# Minibinder design against a Streptomyces morookaense ricin-type beta-trefoil lectin domain protein

Target sequence: MNRRYLLVTGAVAATAALSAFAPPADASTPPMPAMLQYQNVATGKCLTADANSVFPQDCNSTSYNQRWVAGGTGPVQLRNVAANTCLDTDGSSVFAQACGSGNQSWILKGANPYQLLNTATGTCVGTDGSSVYAQKCTGGDDQSWKRM

Starting binder: QLTEQQKKDLKVLIELFKKRAKKDPKIAKVFKRILKASKGDPEKLYRYLVRILQHKDPIEGIEEILQ

Predicted complex (target, then binder):
Amino acid sequence: MNRRYLLVTGAVAATAALSAFAPPADASTPPMPAMLQYQNVATGKCLTADANSVFPQDCNSTSYNQRWVAGGTGPVQLRNVAANTCLDTDGSSVFAQACGSGNQSWILKGANPYQLLNTATGTCVGTDGSSVYAQKCTGGDDQSWKRM
Amino acid sequence: QLTEQQKKDLKVLIELFKKRAKKDPKIAKVFKRILKASKGDPEKLYRYLVRILQHKDPIEGIEEILQ
């Protein structure tokens, strides 16, 4: 497995002692909360909402319909900045609706890019560049979202 | 200190919250408190407005948002 590695391969004495030395990234300075885009790896398009509709769109950092705020400490709620609605799904369609109910709990699975995995339905957000939908989680590029 | 993008974002957030406050007196109350608590500091105002968007219920969470 190529993703665990570097803490242990330095099993020379210096690296073992230094594992306790590695500070948490910016733990001493809480990060400013951010309004972020989610760009699909396969299509290059950004996750977008307008009212209750969720769709892919060419990425534009000045579009607040493409800016999302994550809330929570494990699974997250994803609130659209312009629409003031939250990402939601029934396990097939992806839409947005009033925040606080529905299937609005998402695991950001992976290490940027992420799959957006719904905790209620077990499905992942994907796109073909025309529509956004929920589907079986496969890890494919069409279900991979770069948070930026 | 706010980045140039965050300064642009702040201007848009203020306009969004003004619009929302006109339609919802509960949001108007929250927004008024945030403006007062920020004391003209744009970094505080940005942080508070984005925290509202993070919170499931900002009216109940206003004390937490301000702290």

All structures and binding effects described here were computed, not measured.

## Contacts around target Arg79 and Tyr64

The first step combined Q5R and K56N, and predicted binding was stronger. In the loop after helix 3, binder Lys56 had rested against target Gly100. Asn56 instead hydrogen-bonded to target Gln77 and Arg79 and touched Cys99. This probably mattered more than binder Arg5, which brought a like charge near target Arg67. The pair became the baseline.

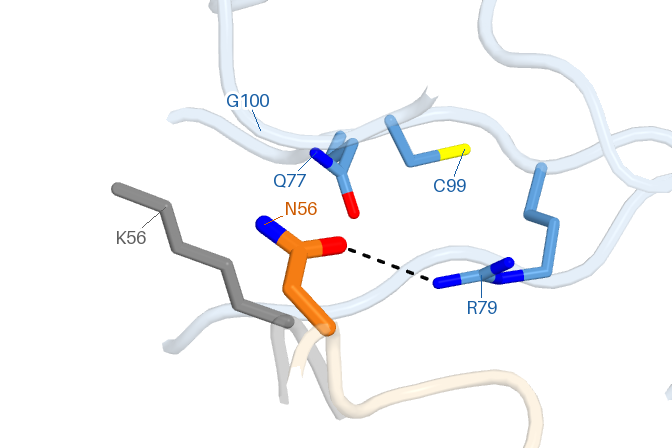
K56N beside target Gln77, Arg79, Cys99 and Gly100, with the old side chain gray, the new one orange and target residues blue. Dashes in these pictures mark polar contacts in a single prediction; the discussion ignores those that don't recur across predictions.

With Q6E and D9E in helix 1, the modelled interaction got much weaker. Like Asp9, binder Glu9 formed a salt bridge with target Arg67, but it lost the hydrogen bond to Tyr64, and the binder shifted. Its extra length may have spoiled the fit. Binder Glu6 made no lasting contact.

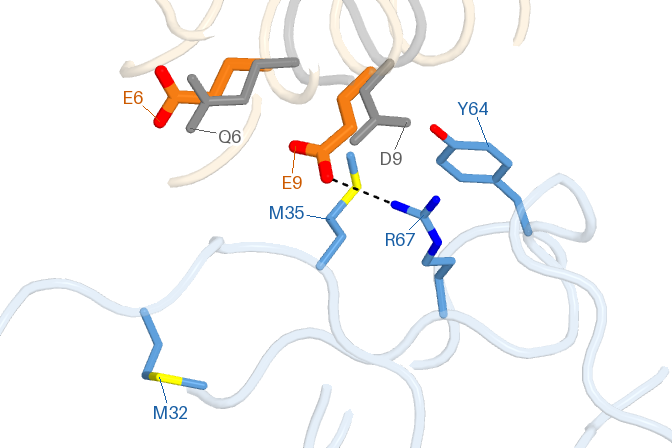
D9E and Q6E with target Met32, Met35, Tyr64 and Arg67.

## The target's proline-rich stretch

R47G and R51F, in helix 3, gave weaker predicted binding. Glycine gave up binder Arg47's contacts with target Pro30 and Pro33, while binder Phe51 met target Ala22 and Pro23. The pose moved, drawing binder Val50 off target Pro33 and Met35, apparently a poor exchange.

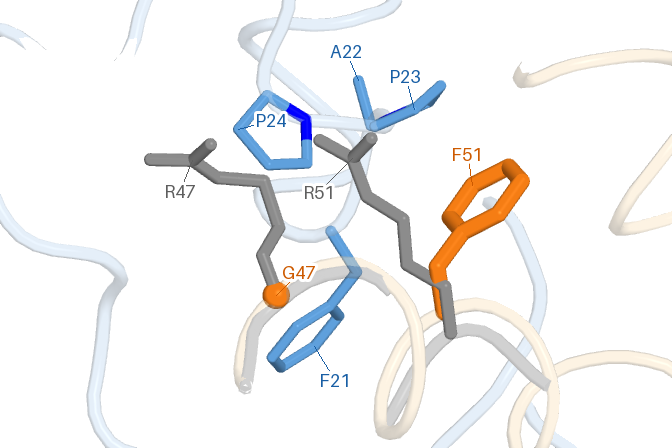
R51F and R47G near target Phe21 to Pro24, with the old binder laid onto the new pose.

## Around target Val81 and Asn84

L2M with R20E made the design far less likely to bind, by the model, and no reliable placement emerged. Binder Leu2 had only grazed the target, whereas Arg20 had hydrogen-bonded to the backbone of target Val81 and Ala82. Glutamate cannot donate such bonds, making R20E the likelier cause.

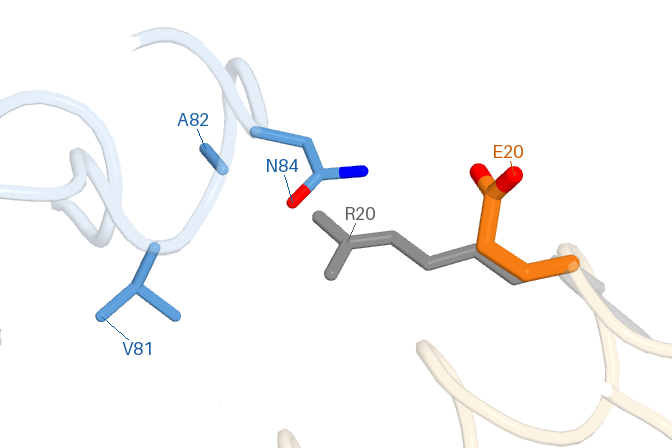
R20E laid onto the earlier pose, beside target Val81, Ala82 and Asn84.

After R20Y and V50P, predicted binding was again much weaker, with no trustworthy pose. Besides losing Arg20, the binder lost the valine that lay against target Pro33, Met35 and Val69, and proline could have distorted helix 3.

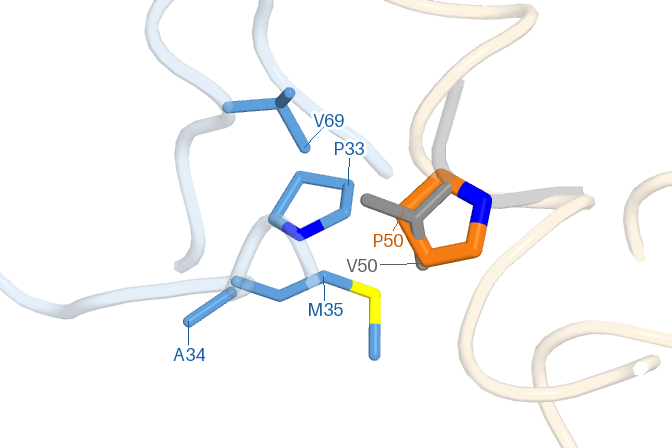
V50P with target Pro33, Ala34, Met35 and Val69.

The step carrying E15K, L16M and I34V was expected to give a stronger binder. Of the three positions, only 16 stayed in contact, with methionine meeting target Val81 as leucine had. Binder Arg20 also gained a hydrogen bond to target Asn84. No single substitution could be credited, and all three entered the baseline.

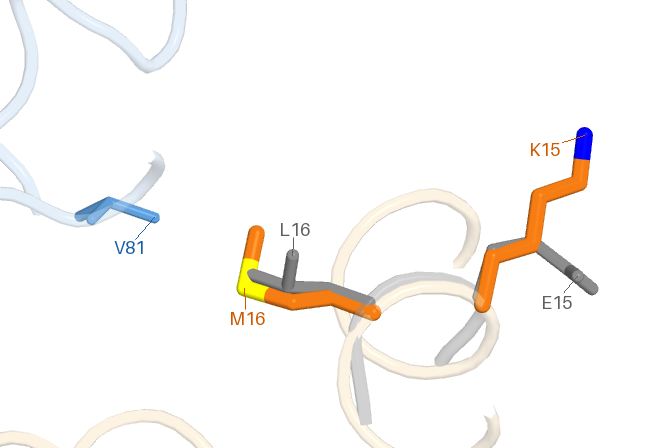
L16M and E15K, with target Val81.

V12T, R20K and L53M together weakened the modelled interaction. Binder Thr12 still met target Tyr64, and binder Met53 preserved leucine's contacts with target Val69, Arg79 and Val81. Binder Lys20 touched target Asn84 but made none of arginine's hydrogen bonds, suggesting that positive charge alone was not enough.

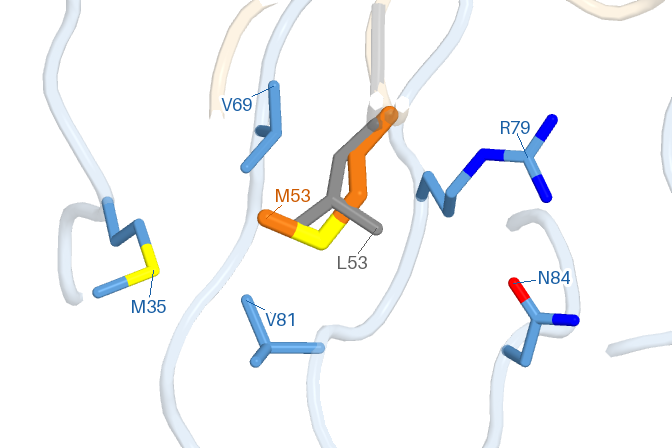
L53M among target Met35, Val69, Arg79, Val81 and Asn84.

## Helix 3, the adjoining loop and helix 1

Predicted binding was far weaker with E43V and Q54M. Binder Val43 hardly reached target Met32, which glutamate had lain against. Binder Met54 still covered target Val69 and Gly71, but without an amide it lost the hydrogen bond to the Ala70 backbone. Nearby, binder Asn56 let go of target Arg79.

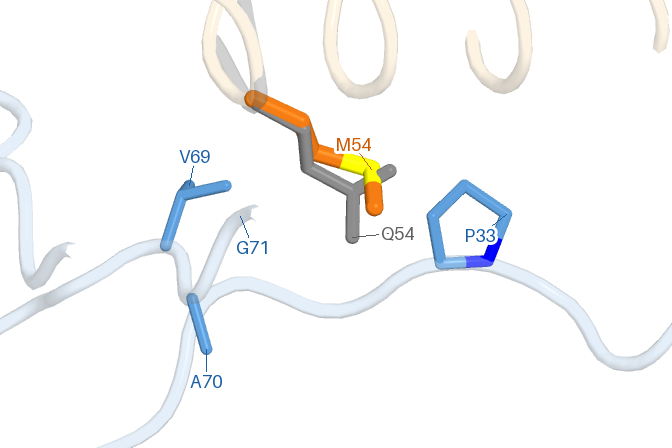
Q54M with target Pro33, Val69, Ala70 and Gly71.

Q6W and N56M left the design much less likely to bind, by the model. Binder Trp6 picked up target Pro31, but the pose shifted and binder Met56 merely leaned on target Gly100. The new nonpolar contacts seemingly could not replace asparagine's hydrogen bonds to target Gln77 and Arg79.

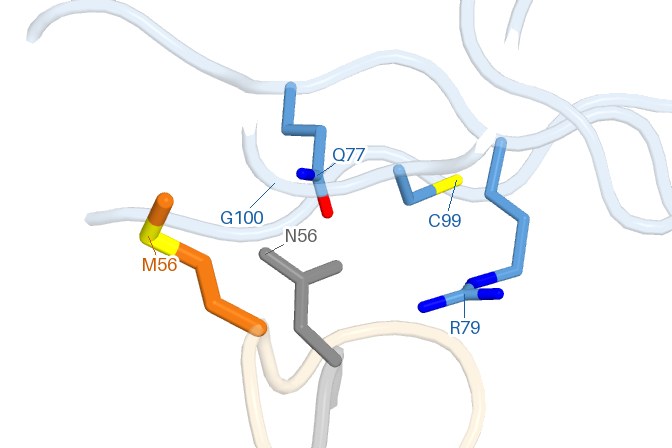
N56M beside target Gln77, Arg79, Cys99 and Gly100.

When D9E was paired with Y46N, the modelled interaction got far weaker. Binder Glu9 retained the salt bridge to target Arg67 but lost Tyr64 altogether. Binder Asn46 still touched target Met32, though it offered less nonpolar surface than tyrosine. Both steps with Glu9 thus lacked aspartate's hydrogen bond, although neither tested it alone.

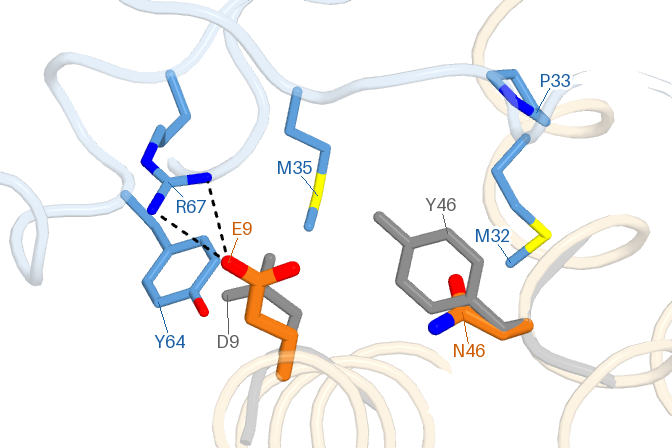
D9E and Y46N with target Met32, Pro33, Met35, Tyr64 and Arg67.

R5K, R20G and V50L produced what was expected to be a much weaker binder. Binder Lys5 kept a like charge near target Arg67, and Gly20 gave up all of arginine's contacts. The larger binder Leu50 met target Ala34 in place of Val69, while binder Leu53 came off target Val81.

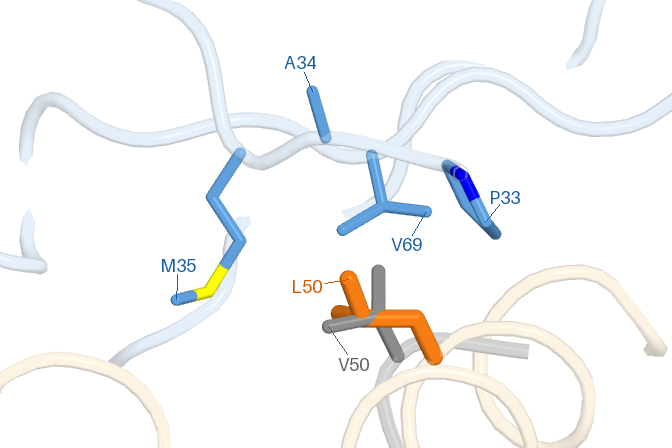
V50L with target Pro33, Ala34, Met35 and Val69.

With L2V and L53H, predicted binding was much weaker. Binder position 2 lost only a glancing contact. Binder His53 kept its backbone hydrogen bond to target Arg79 but no longer met Val81. A flat, polar ring probably suited the site beside the target's valines less well than an aliphatic chain.

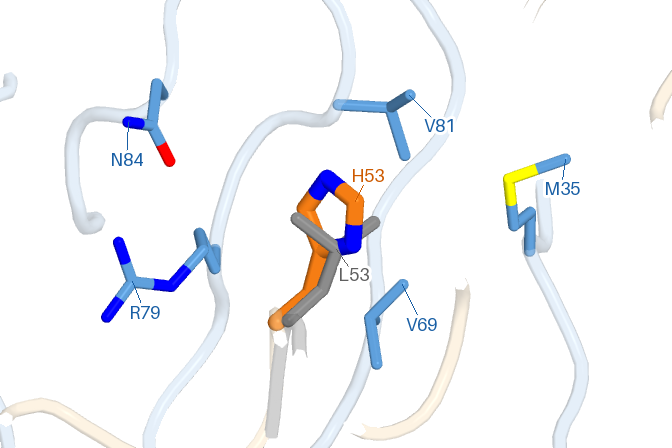
L53H among target Met35, Val69, Arg79, Val81 and Asn84.

The combination of Y46H, R47L and N56Q greatly weakened the modelled interaction. Binder His46 stayed on target Met32, and binder Leu47 touched Met32 as well as Pro33. The clearest loss was at binder Gln56, which lay against target Gly100 without bonding to Gln77 or Arg79. The amide's reach therefore seemed to matter.

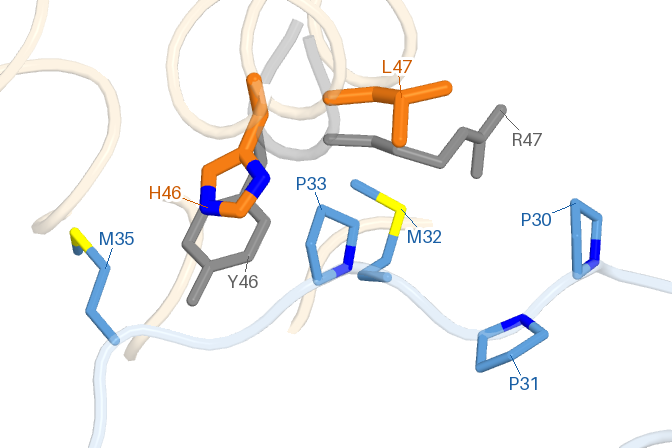
R47L and Y46H along target Pro30 to Pro33 and Met35.

A step with Q54E and N56K made the design less likely to bind, by the model. Binder Glu54 stayed against target Val69 and Gly71 but lost the bond to the Ala70 backbone, consistent with a need for a donor. Binder Lys56, the original residue, only brushed target Gln77, Arg79 and Gly100.

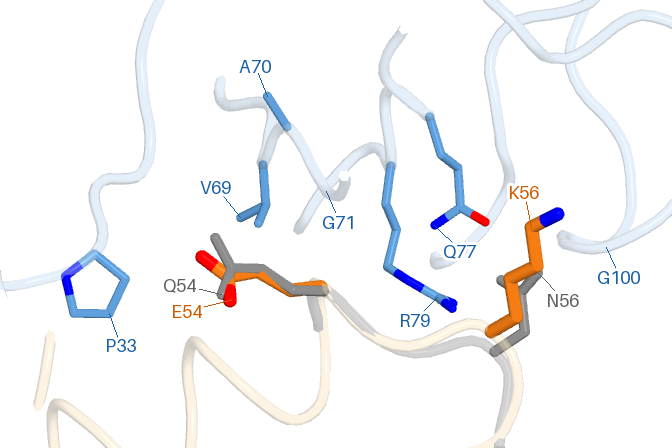
Q54E and N56K with target Val69, Ala70, Gly71, Gln77, Arg79 and Gly100.

For R20L with N56F, predicted binding was far weaker and the binder could not be placed with confidence. Both substitutions replaced hydrogen-bonding side chains with hydrocarbons, presumably releasing the binder from target Val81 and Ala82 and from Gln77 and Arg79 at once.

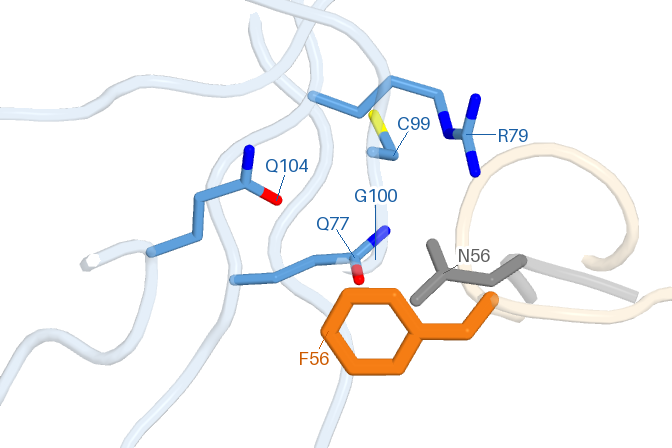
N56F near target Gln77, Arg79, Cys99, Gly100 and Gln104.

R5Q, R47Y and R51M were expected to make a weaker binder. Locally, binder Gln5 hydrogen-bonded to target Ser61, binder Tyr47 met target Met32 and Pro33, and binder Met51 also met Pro33. Elsewhere, however, binder Leu53 left target Val81 and binder Asn56 lost its bond to target Arg79, which may have outweighed those gains.

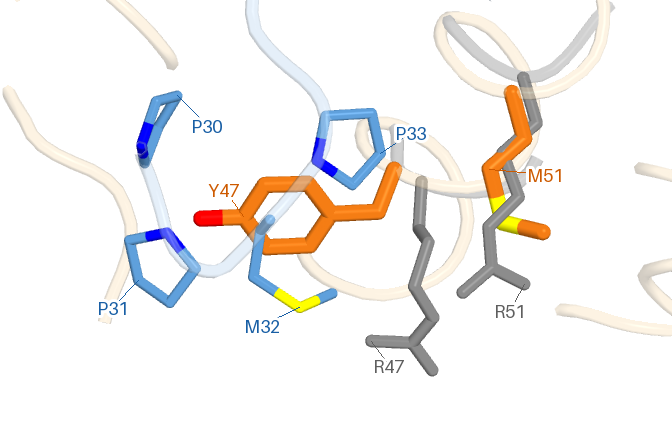
R47Y and R51M along target Pro30 to Pro33.

## Away from the contact surface

With K11P in helix 1 and G61N in helix 4, the modelled interaction got stronger. Neither binder position made steady contact with the target before or after, so the contacts did not explain the result. Both substitutions joined the baseline.

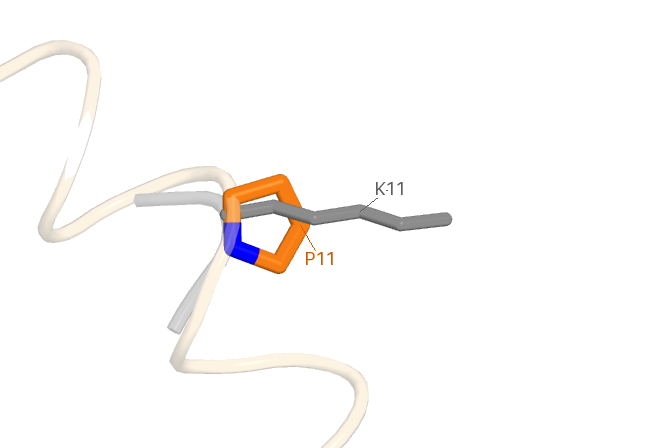
K11P, with no target residue close enough to be drawn.

## What the predictions favored for this target

The best design carried Q5R, K11P, E15K, L16M, I34V, K56N and G61N. Its predicted binding was much stronger than the starting binder's, and its interface was modelled with confidence.

Final binder: QLTERQKKDLPVLIKMFKKRAKKDPKIAKVFKRVLKASKGDPEKLYRYLVRILQHNDPIENIEEILQ

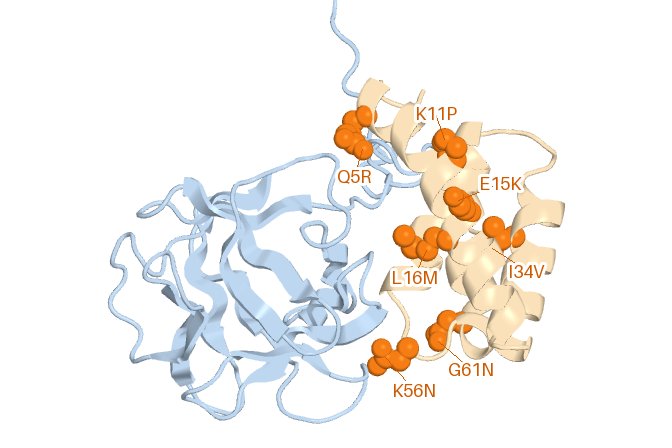
The whole final complex, with the target pale blue, the binder pale orange and side chains that differ from the start as orange spheres.

Because substitutions always came in groups, preferences at individual positions were inferred. The predictions favored a nonpolar center, with binder Val50 against target Pro33, Met35 and Val69, and binder Leu53 against target Val69, Arg79 and Val81. Binder Val12, Leu13 and Met16 extended this surface over target Tyr64, Met35 and Val81, while binder Glu43, Tyr46 and Arg47 lay around target Met32.

Around that center, they favored polar side chains of the right length. Binder Asp9 bridged target Tyr64 and Arg67, and binder Arg20 donated hydrogen bonds to the backbone of target Val81 and Ala82. The amide of binder Gln54 reached the target's Ala70 backbone, and the shorter amide of binder Asn56 engaged target Gln77 and Arg79.

The predictions argued against lengthening binder Asp9 or Asn56, replacing Arg20 even with lysine, removing the donor at 54, putting proline or leucine at 50, or putting histidine at 53. Extra contacts with the target's proline-rich stretch did not make up for losses at these positions.